# Mutating a minibinder against a MarR regulatory protein

The target is a MarR family regulatory protein from Gammaproteobacteria, or possibly one domain of it. Its binding site is mostly helical, a broad hydrophobic surface interspersed with charged side chains.

Target sequence: MNDSMPDDSAPEQANEFIEHMGRVARADGLPRIAGRLFGFFILYGGPCALGELAVKLEVSRGSVSTNTRLLEQLGLLERVSRRGDRKDYFQLTADPFPALLRGIVARARDASAGIAHAHADLPDSWKGAKARLADLDAFYQRIHKATEGIVGSYENGAEDHAKS

The starting binder has 77 residues and two helices: MSLSERIAEAELALIILPEKFMSQVMNSFLNDDDDDDDDDDDDDERWAKIKERMDSFADKFESLLEKLEELRKEERQ

Predicted structure:
């Protein structure tokens, strides 16, 4: 076996993971570059400036700026600055799992508010549409309940560890 | 893939999946409502298929949450 060259293997495997994350994002309606950026930060860490990201991922600076902002809004990246340097740097959120779960819960509440608003705005004679909105709400509440159950289990364990 | 990479994949999938699915279902629901009110049998069958897709999606989401929780337990070991 001639696979004792880890330096050559590591860059190829890293690129394959970055492209895979791009495809995952694209399949679900996010820009491919957002997925590639997230994959990059998982492998190489940060902080990284926008210009460095543009060079390493071979994409425009505008695309990096747009997609790092999107990942920041999703809670997966955070912006950092350095004294004496005007560049914007980005890095992974230190522990994105609780932030990810809280983000899902927050979007759950926003969607539920929209469903409730639509339901209230429709006349009572629109029974079919109101029933379909109720089914949609039930789906969303199922997602919310599953996510809250896991958040509660995680926060209890993390809270105990932090107090000791 | 490494444990860290498997976690990242699951995290991205979790954050995208319910928002995109909810948006697609909501758009489909709002757009089809005007046409479907005139045809009772098609409305019921179409919505039943949409509801089945929602249930399948919720099953996948719950499974993905369980998988991510297990992966993070392994990470802490």
């Amino acid at each position: 076996m001639n696979d004792s060259m880890p330096d050559d293997s590591a860059p190829e495997q890293a690129n394959e993971f970055i492209e895979h994350m791009g495809r995952v994002a694209r399949a679900d309606g996010l820009p491919r570059i957002a997925g590639r950026l997230f994959g990059f930060f998982i492998l190489y860490g940060g902080p990284c400036a926008l210009g460095e990201l543009a060079v390493k991922l071979e994409v425009s600076r505008g695309s990096v700026s747009t997609n790092t902002r999107l990942l920041e809004q999703l809670g997966l990246l955070e912006r950092v600055s350095r004294r004496g340097d005007r560049k914007d740097y980005f890095q992974l959120t230190a522990d994105p799992f609780p932030a990810l779960l809280r983000g899902i819960v927050a979007r759950a509440r926003d969607a539920s508010a929209g469903i409730a608003h639509a339901h209230a705005d429709l006349p009572d004679s629109w029974k079919g549409a109101k029933a379909r909105l109720a089914d949609l709400d039930a789906f969303y509440q199922r997602i919310h309940k599953a996510t809250e159950g896991i958040v509660g289990s995680y926060e209890n364990g993390a809270e105990d560890h932090a107090k000791s | 893939m490494s444990l860290s990479e498997r976690i990242a994949e699951a995290e991205l999938a979790l954050i995208i999946l319910p928002e995109k699915f909810m948006s697609q279902v909501m758009n489909s629901f709002l757009n089809d409502d005007d046409d479907d009110d005139d045809d009772d049998d098609d409305d019921d069958e179409r919505w039943a298929k949409i509801k089945e897709r929602m249930d399948s999606f919720a099953d996948k989401f719950e499974s993905l949450l369980e998988k991510l929780e297990e992966l993070r337990k392994e990470e802490r070991q």

Binder helix 1 lies against a patch that includes target Met21, Ala25 and Phe38, while helix 2 runs along target Asp135, Phe139, Arg142 and Ile143. All structures and binding effects here are computed, and none has been tested experimentally. Each round mutates the template, meaning the best design so far.

## Round 1: E9D/F61N

Binder Glu9 hydrogen-bonds to target His20 and touches Met21, while binder Phe61 rests against target Ile104 and Ile143. The double mutant is predicted to bind more weakly and is set aside. The binder shifts, taking Asp9 to target Phe97 and Tyr154 and leaving Asn61 with only glancing contacts. Either shortened side chain could be responsible.

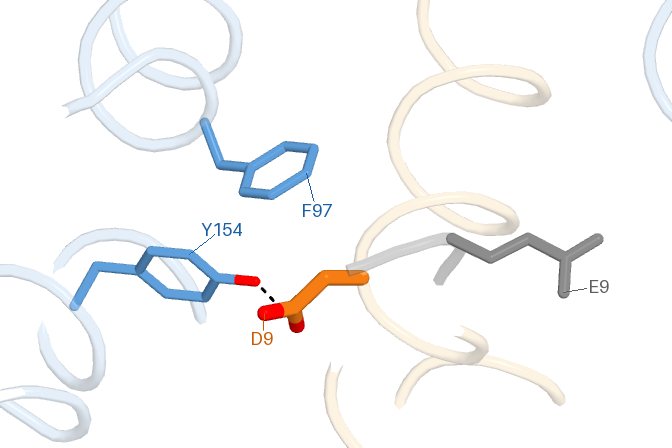
E9D with the old binder overlaid on the new pose, showing the old side chain in gray, the new in orange, and target Phe97 and Tyr154 in blue. Throughout, dashed lines are the polar contacts of just the one model drawn; the text follows the consensus of the predictions, so the two can differ.

## Round 2: A8L

Binder Ala8 sits against target Phe38 and Ile42. Predicted binding is about the same with leucine, so the template stays. The binder repositions and Leu8 finds no steady partner, which suggests that the original spot has little room for extra bulk.

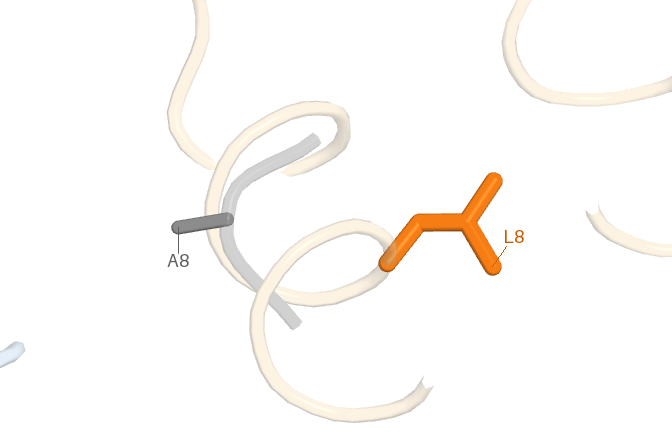
A8L with the old binder overlaid on the new pose and no target residue near enough to draw.

## Round 3: F21W

Phe21, on binder helix 1, meets target Phe139. The mutant is comparable by the score and is not kept. Tryptophan touches the same single partner, so its larger ring appears to add little.

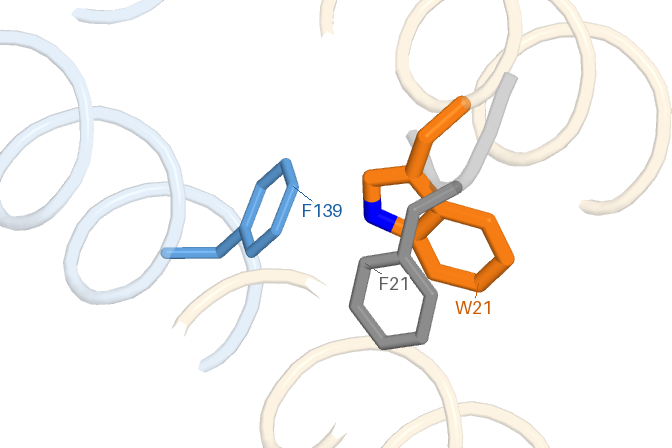
F21W beside target Phe139.

## Round 4: L12A/M54F

Binder Leu12 nestles among target Met21, Ala25 and Phe38, and binder Met54 lies on target Asp135, Leu136 and Phe139. The result is a poorer predicted binder, and both mutations are dropped. Ala12 only grazes Met21 and Phe38, while Phe54 retains Leu136 and Phe139. An underfilled hydrophobic pocket around Ala12 is a plausible cause, though M54F may contribute.

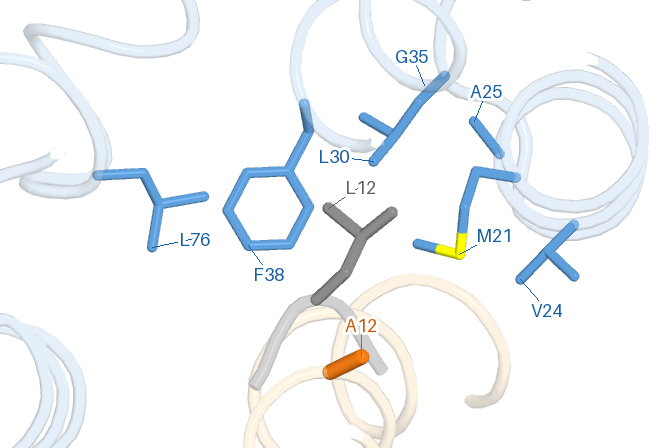
L12A among target Met21, Val24, Ala25, Leu30, Gly35, Phe38 and Leu76.

## Round 5: A13R

Binder Ala13, on helix 1, has no consistent target contact. With arginine here, the design is predicted to bind more tightly and becomes the template. Arg13 leans on target Val24 and forms a salt bridge with Asp28. Its length and positive charge probably let it use surface that alanine cannot reach.

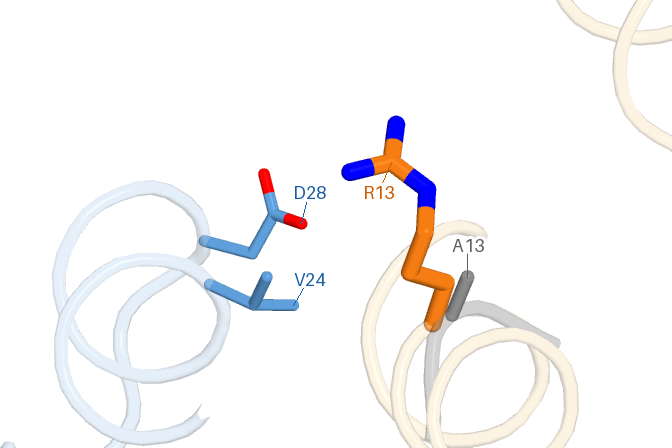
A13R with target Val24 and Asp28.

## Round 6: A8S/L12K

Binder Ala8 and Leu12 together cover target Met21, Ala25, Phe38 and Ile42. This variant is far inferior by the score and is discarded. The pose changes, neither new residue holds a steady contact, and binder Glu9 loses its hydrogen bond to target His20. The cost of burying lysine's charge is a likely reason, although the serine is not tested separately.

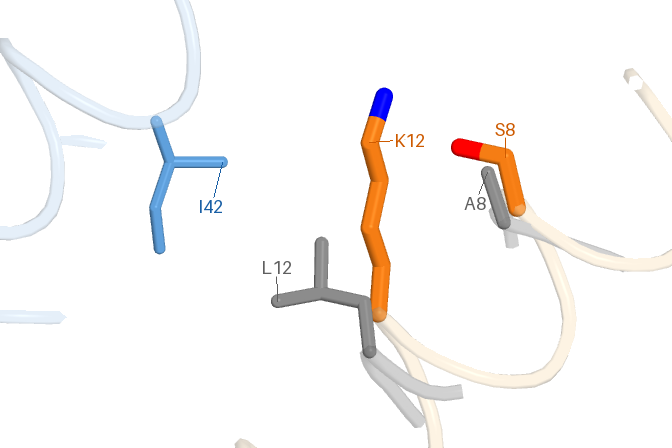
A8S/L12K near target Ile42, with the old binder overlaid on the new pose.

## Round 7: F61H

On helix 2, binder Phe61 contacts target Ile104 and Ile143. Histidine leaves predicted binding essentially unchanged, and the template keeps phenylalanine. His61 retains Ile143 and hydrogen-bonds to target Thr147, which may offset the lost contact with Ile104.

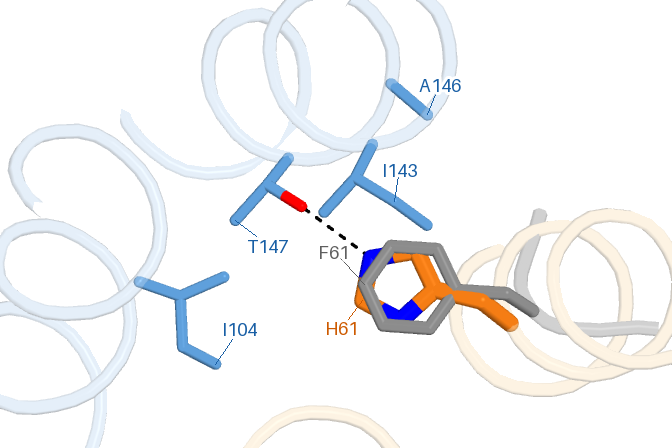
F61H with target Ile104, Ile143, Ala146 and Thr147.

## Round 8: D55P

Binder Asp55, within helix 2, only brushes target Arg142. The mutant is predicted to bind more weakly and is not adopted. Pro55 makes the same marginal contact, so the contacts do not explain the result. Proline lacks a backbone amide hydrogen and probably strains the helix.

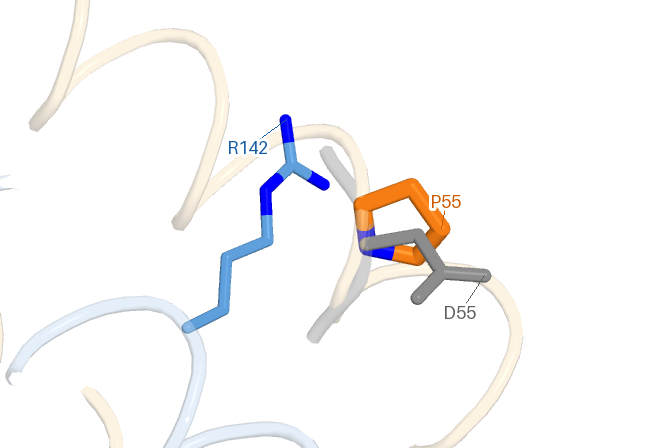
D55P beside target Arg142.

## Round 9: A58L

Binder Ala58 lies against target Phe139 and Arg142. By the score, the mutant is level with the template, which stands. Leu58 keeps both partners and adds target Ile143, as does binder Pro18, but the extra contact brings no evident benefit.

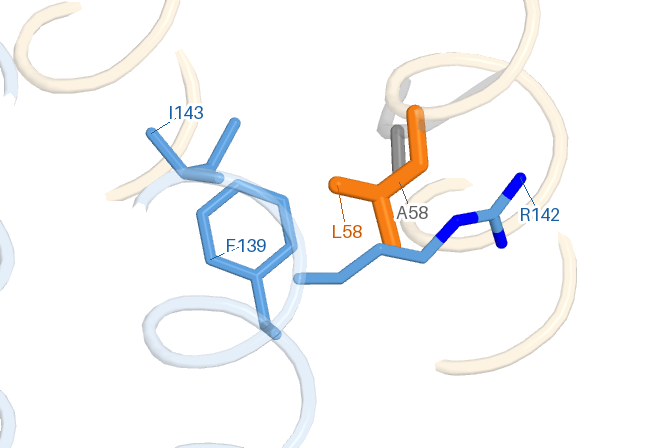
A58L with target Phe139, Arg142 and Ile143.

## Round 10: L12F/D59E

Binder Leu12 occupies the pocket at target Met21, Ala25 and Phe38, and binder Asp59 forms a salt bridge with target Arg142. The pair gives a better predicted binder, and both mutations enter the template.

Phe12 keeps leucine's partners and also reaches target Val24, Gly35 and Leu76. Glu59 scarcely meets Arg142, which now pairs with binder Asp55. Fuller occupation of the pocket is the likeliest explanation, but neither mutation is tested alone.

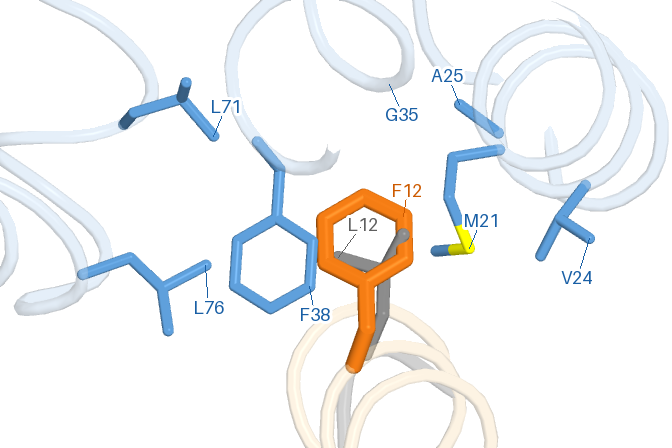
L12F among target Met21, Val24, Ala25, Gly35, Phe38, Leu71 and Leu76.

## Round 11: A58K/E62G

Binder Ala58 and Glu62 both touch target Arg142, the glutamate through a salt bridge. Predicted binding is much weaker, so the template is retained. Lys58 puts a positive charge close to the arginine, Gly62 has no steady contact, and the bridge from binder Asp55 also disappears. Repulsion, lost charge pairing and glycine's low helix propensity may all contribute.

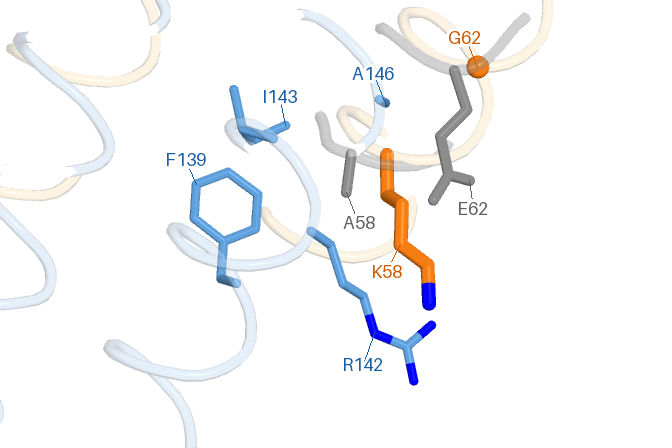
A58K/E62G with target Phe139, Arg142, Ile143 and Ala146.

## Round 12: E9W/R13G

Binder Glu9 hydrogen-bonds to target His20 and touches Met21 and Val24, while binder Arg13 engages target Val24 and Asp28. The variant is a far poorer predicted binder and goes no further. The binder moves, and neither Trp9 nor Gly13 stays in contact with the target. Losing both polar links probably loosens the placement of helix 1.

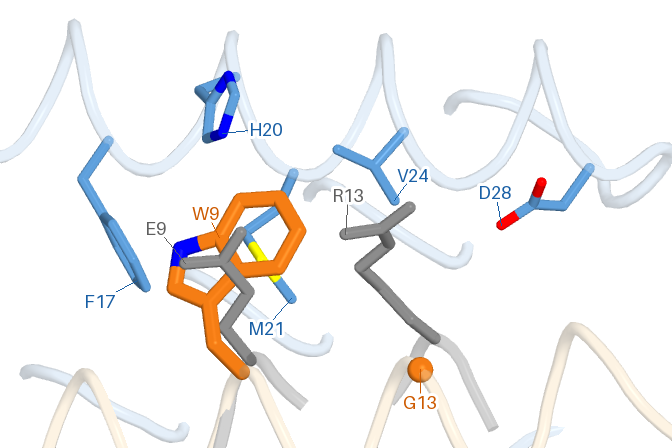
E9W/R13G with target Phe17, His20, Met21, Val24 and Asp28.

## Round 13: E11W/E69Q

Binder Glu11 rests on target Phe97 and hydrogen-bonds to Tyr154, and binder Glu69 touches target Gly149. By the score this design is far inferior, and both glutamates stay. Trp11 contacts target Pro96 and Phe97 without that hydrogen bond, while Gln69 skims target Ile150. The lost bond or the removal of two negative charges may matter, though the contacts do not fully explain so large a drop.

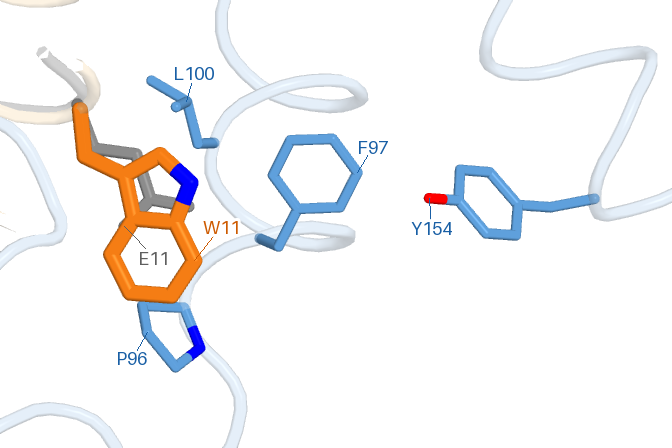
E11W with target Pro96, Phe97, Leu100 and Tyr154.

## Round 14: E5Q

Early in helix 1, binder Glu5 touches target Phe17. The mutant is predicted to bind about as tightly and is not carried forward. Gln5 preserves the contact, suggesting that charge matters little here.

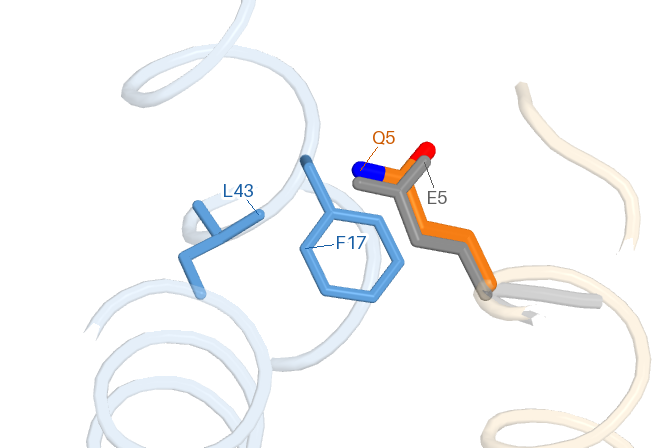
E5Q with target Phe17 and Leu43.

## Round 15: L14V/P18H

Binder Leu14 contacts target Phe97, whereas binder Pro18, inside helix 1, has no steady partner. The combination is superior by the score and becomes the template.

Val14 only grazes target Leu101, His18 settles against target Ile104, and binder Met22 gains target Phe139 and Tyr140. Replacing proline may regularize the helix while adding a contact, but its share cannot be separated from that of L14V.

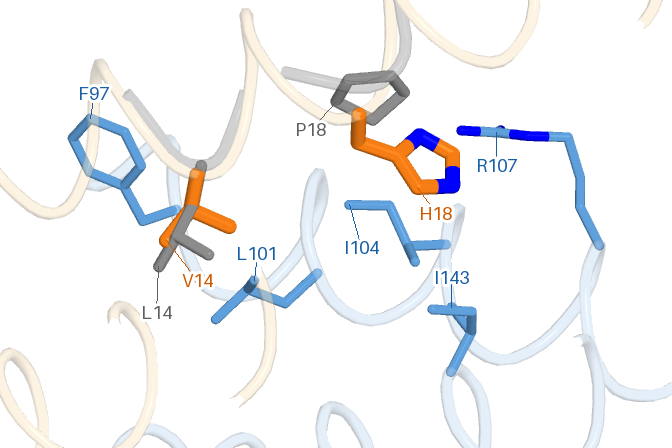
L14V/P18H with target Phe97, Leu101, Ile104, Arg107 and Ile143.

## Round 16: M1L/A58L

Binder Met1, in the N-terminal loop, touches target Phe17 and His20, and binder Ala58 meets target Phe139 and Arg142. Predicted binding hardly changes, and neither mutation is kept. Leu1 retains only Phe17, while Leu58 has the same partners as alanine, consistent with its neutral effect in round 9.

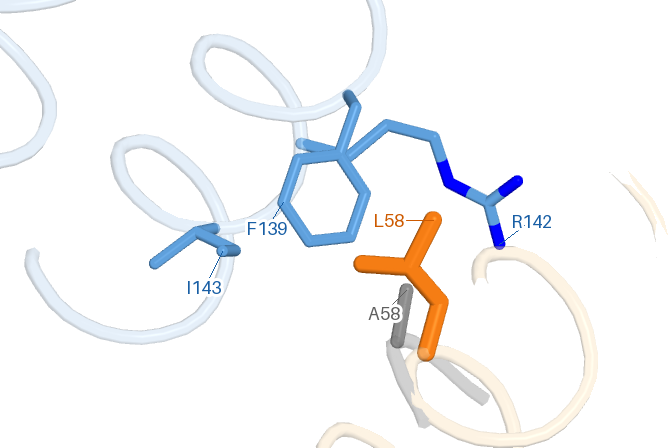
A58L alongside target Phe139, Arg142 and Ile143.

## The resulting design

The best design is the template from round 15, carrying L12F/A13R/L14V/P18H/D59E. It is predicted to bind far more tightly than the starting binder, and its interface is modeled with confidence.

Final sequence: MSLSERIAEAEFRVIILHEKFMSQVMNSFLNDDDDDDDDDDDDDERWAKIKERMDSFAEKFESLLEKLEELRKEERQ

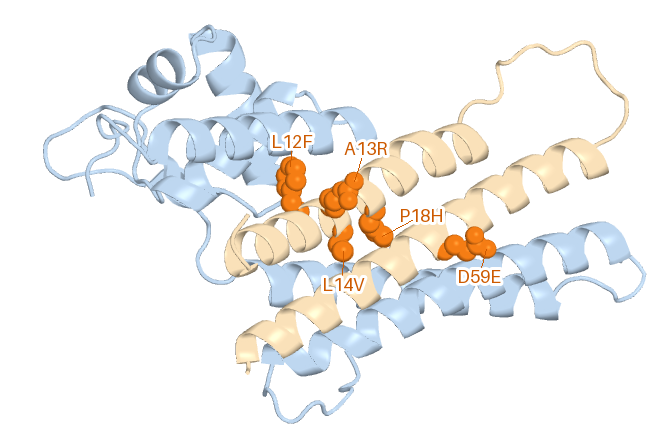
The whole final complex, with the target in pale blue, the binder in pale orange and the side chains that differ from the start as orange spheres.

## What this target wants from a binder

On binder helix 1, the predictions favor a large hydrophobic residue at position 12, facing target Met21, Ala25 and Phe38. Phenylalanine fares best, although every mutation there comes paired with another. Around it, the favored design has Glu9 hydrogen-bonded to target His20 and Glu11 to target Tyr154. Arginine at binder position 13 is the only gain isolated by a single mutation. Its contact with target Val24 persists in the final model, but its salt bridge to Asp28 does not. Binder Val14 and His18 are favored as a pair.

On helix 2, the favored design lays Met54, Phe57, Phe61 and Leu65 along the hydrophobic stripe of target Leu136, Phe139, Ile143 and Ile150. Binder Trp47 hydrogen-bonds to target Asp135, and acidic side chains at binder positions 55 and 62 pair with target Arg142. Histidine is tolerated at binder position 61 and glutamine at 5, while extra hydrophobic bulk at 8, 21 or 58 brings no predicted gain.

The predictions argue against proline within helix 2. On the evidence of paired mutations, they also disfavor a small or charged residue at binder position 12, replacing acidic partners of target Arg142 with nearby positive charge, and stripping helix 1 of its polar contacts.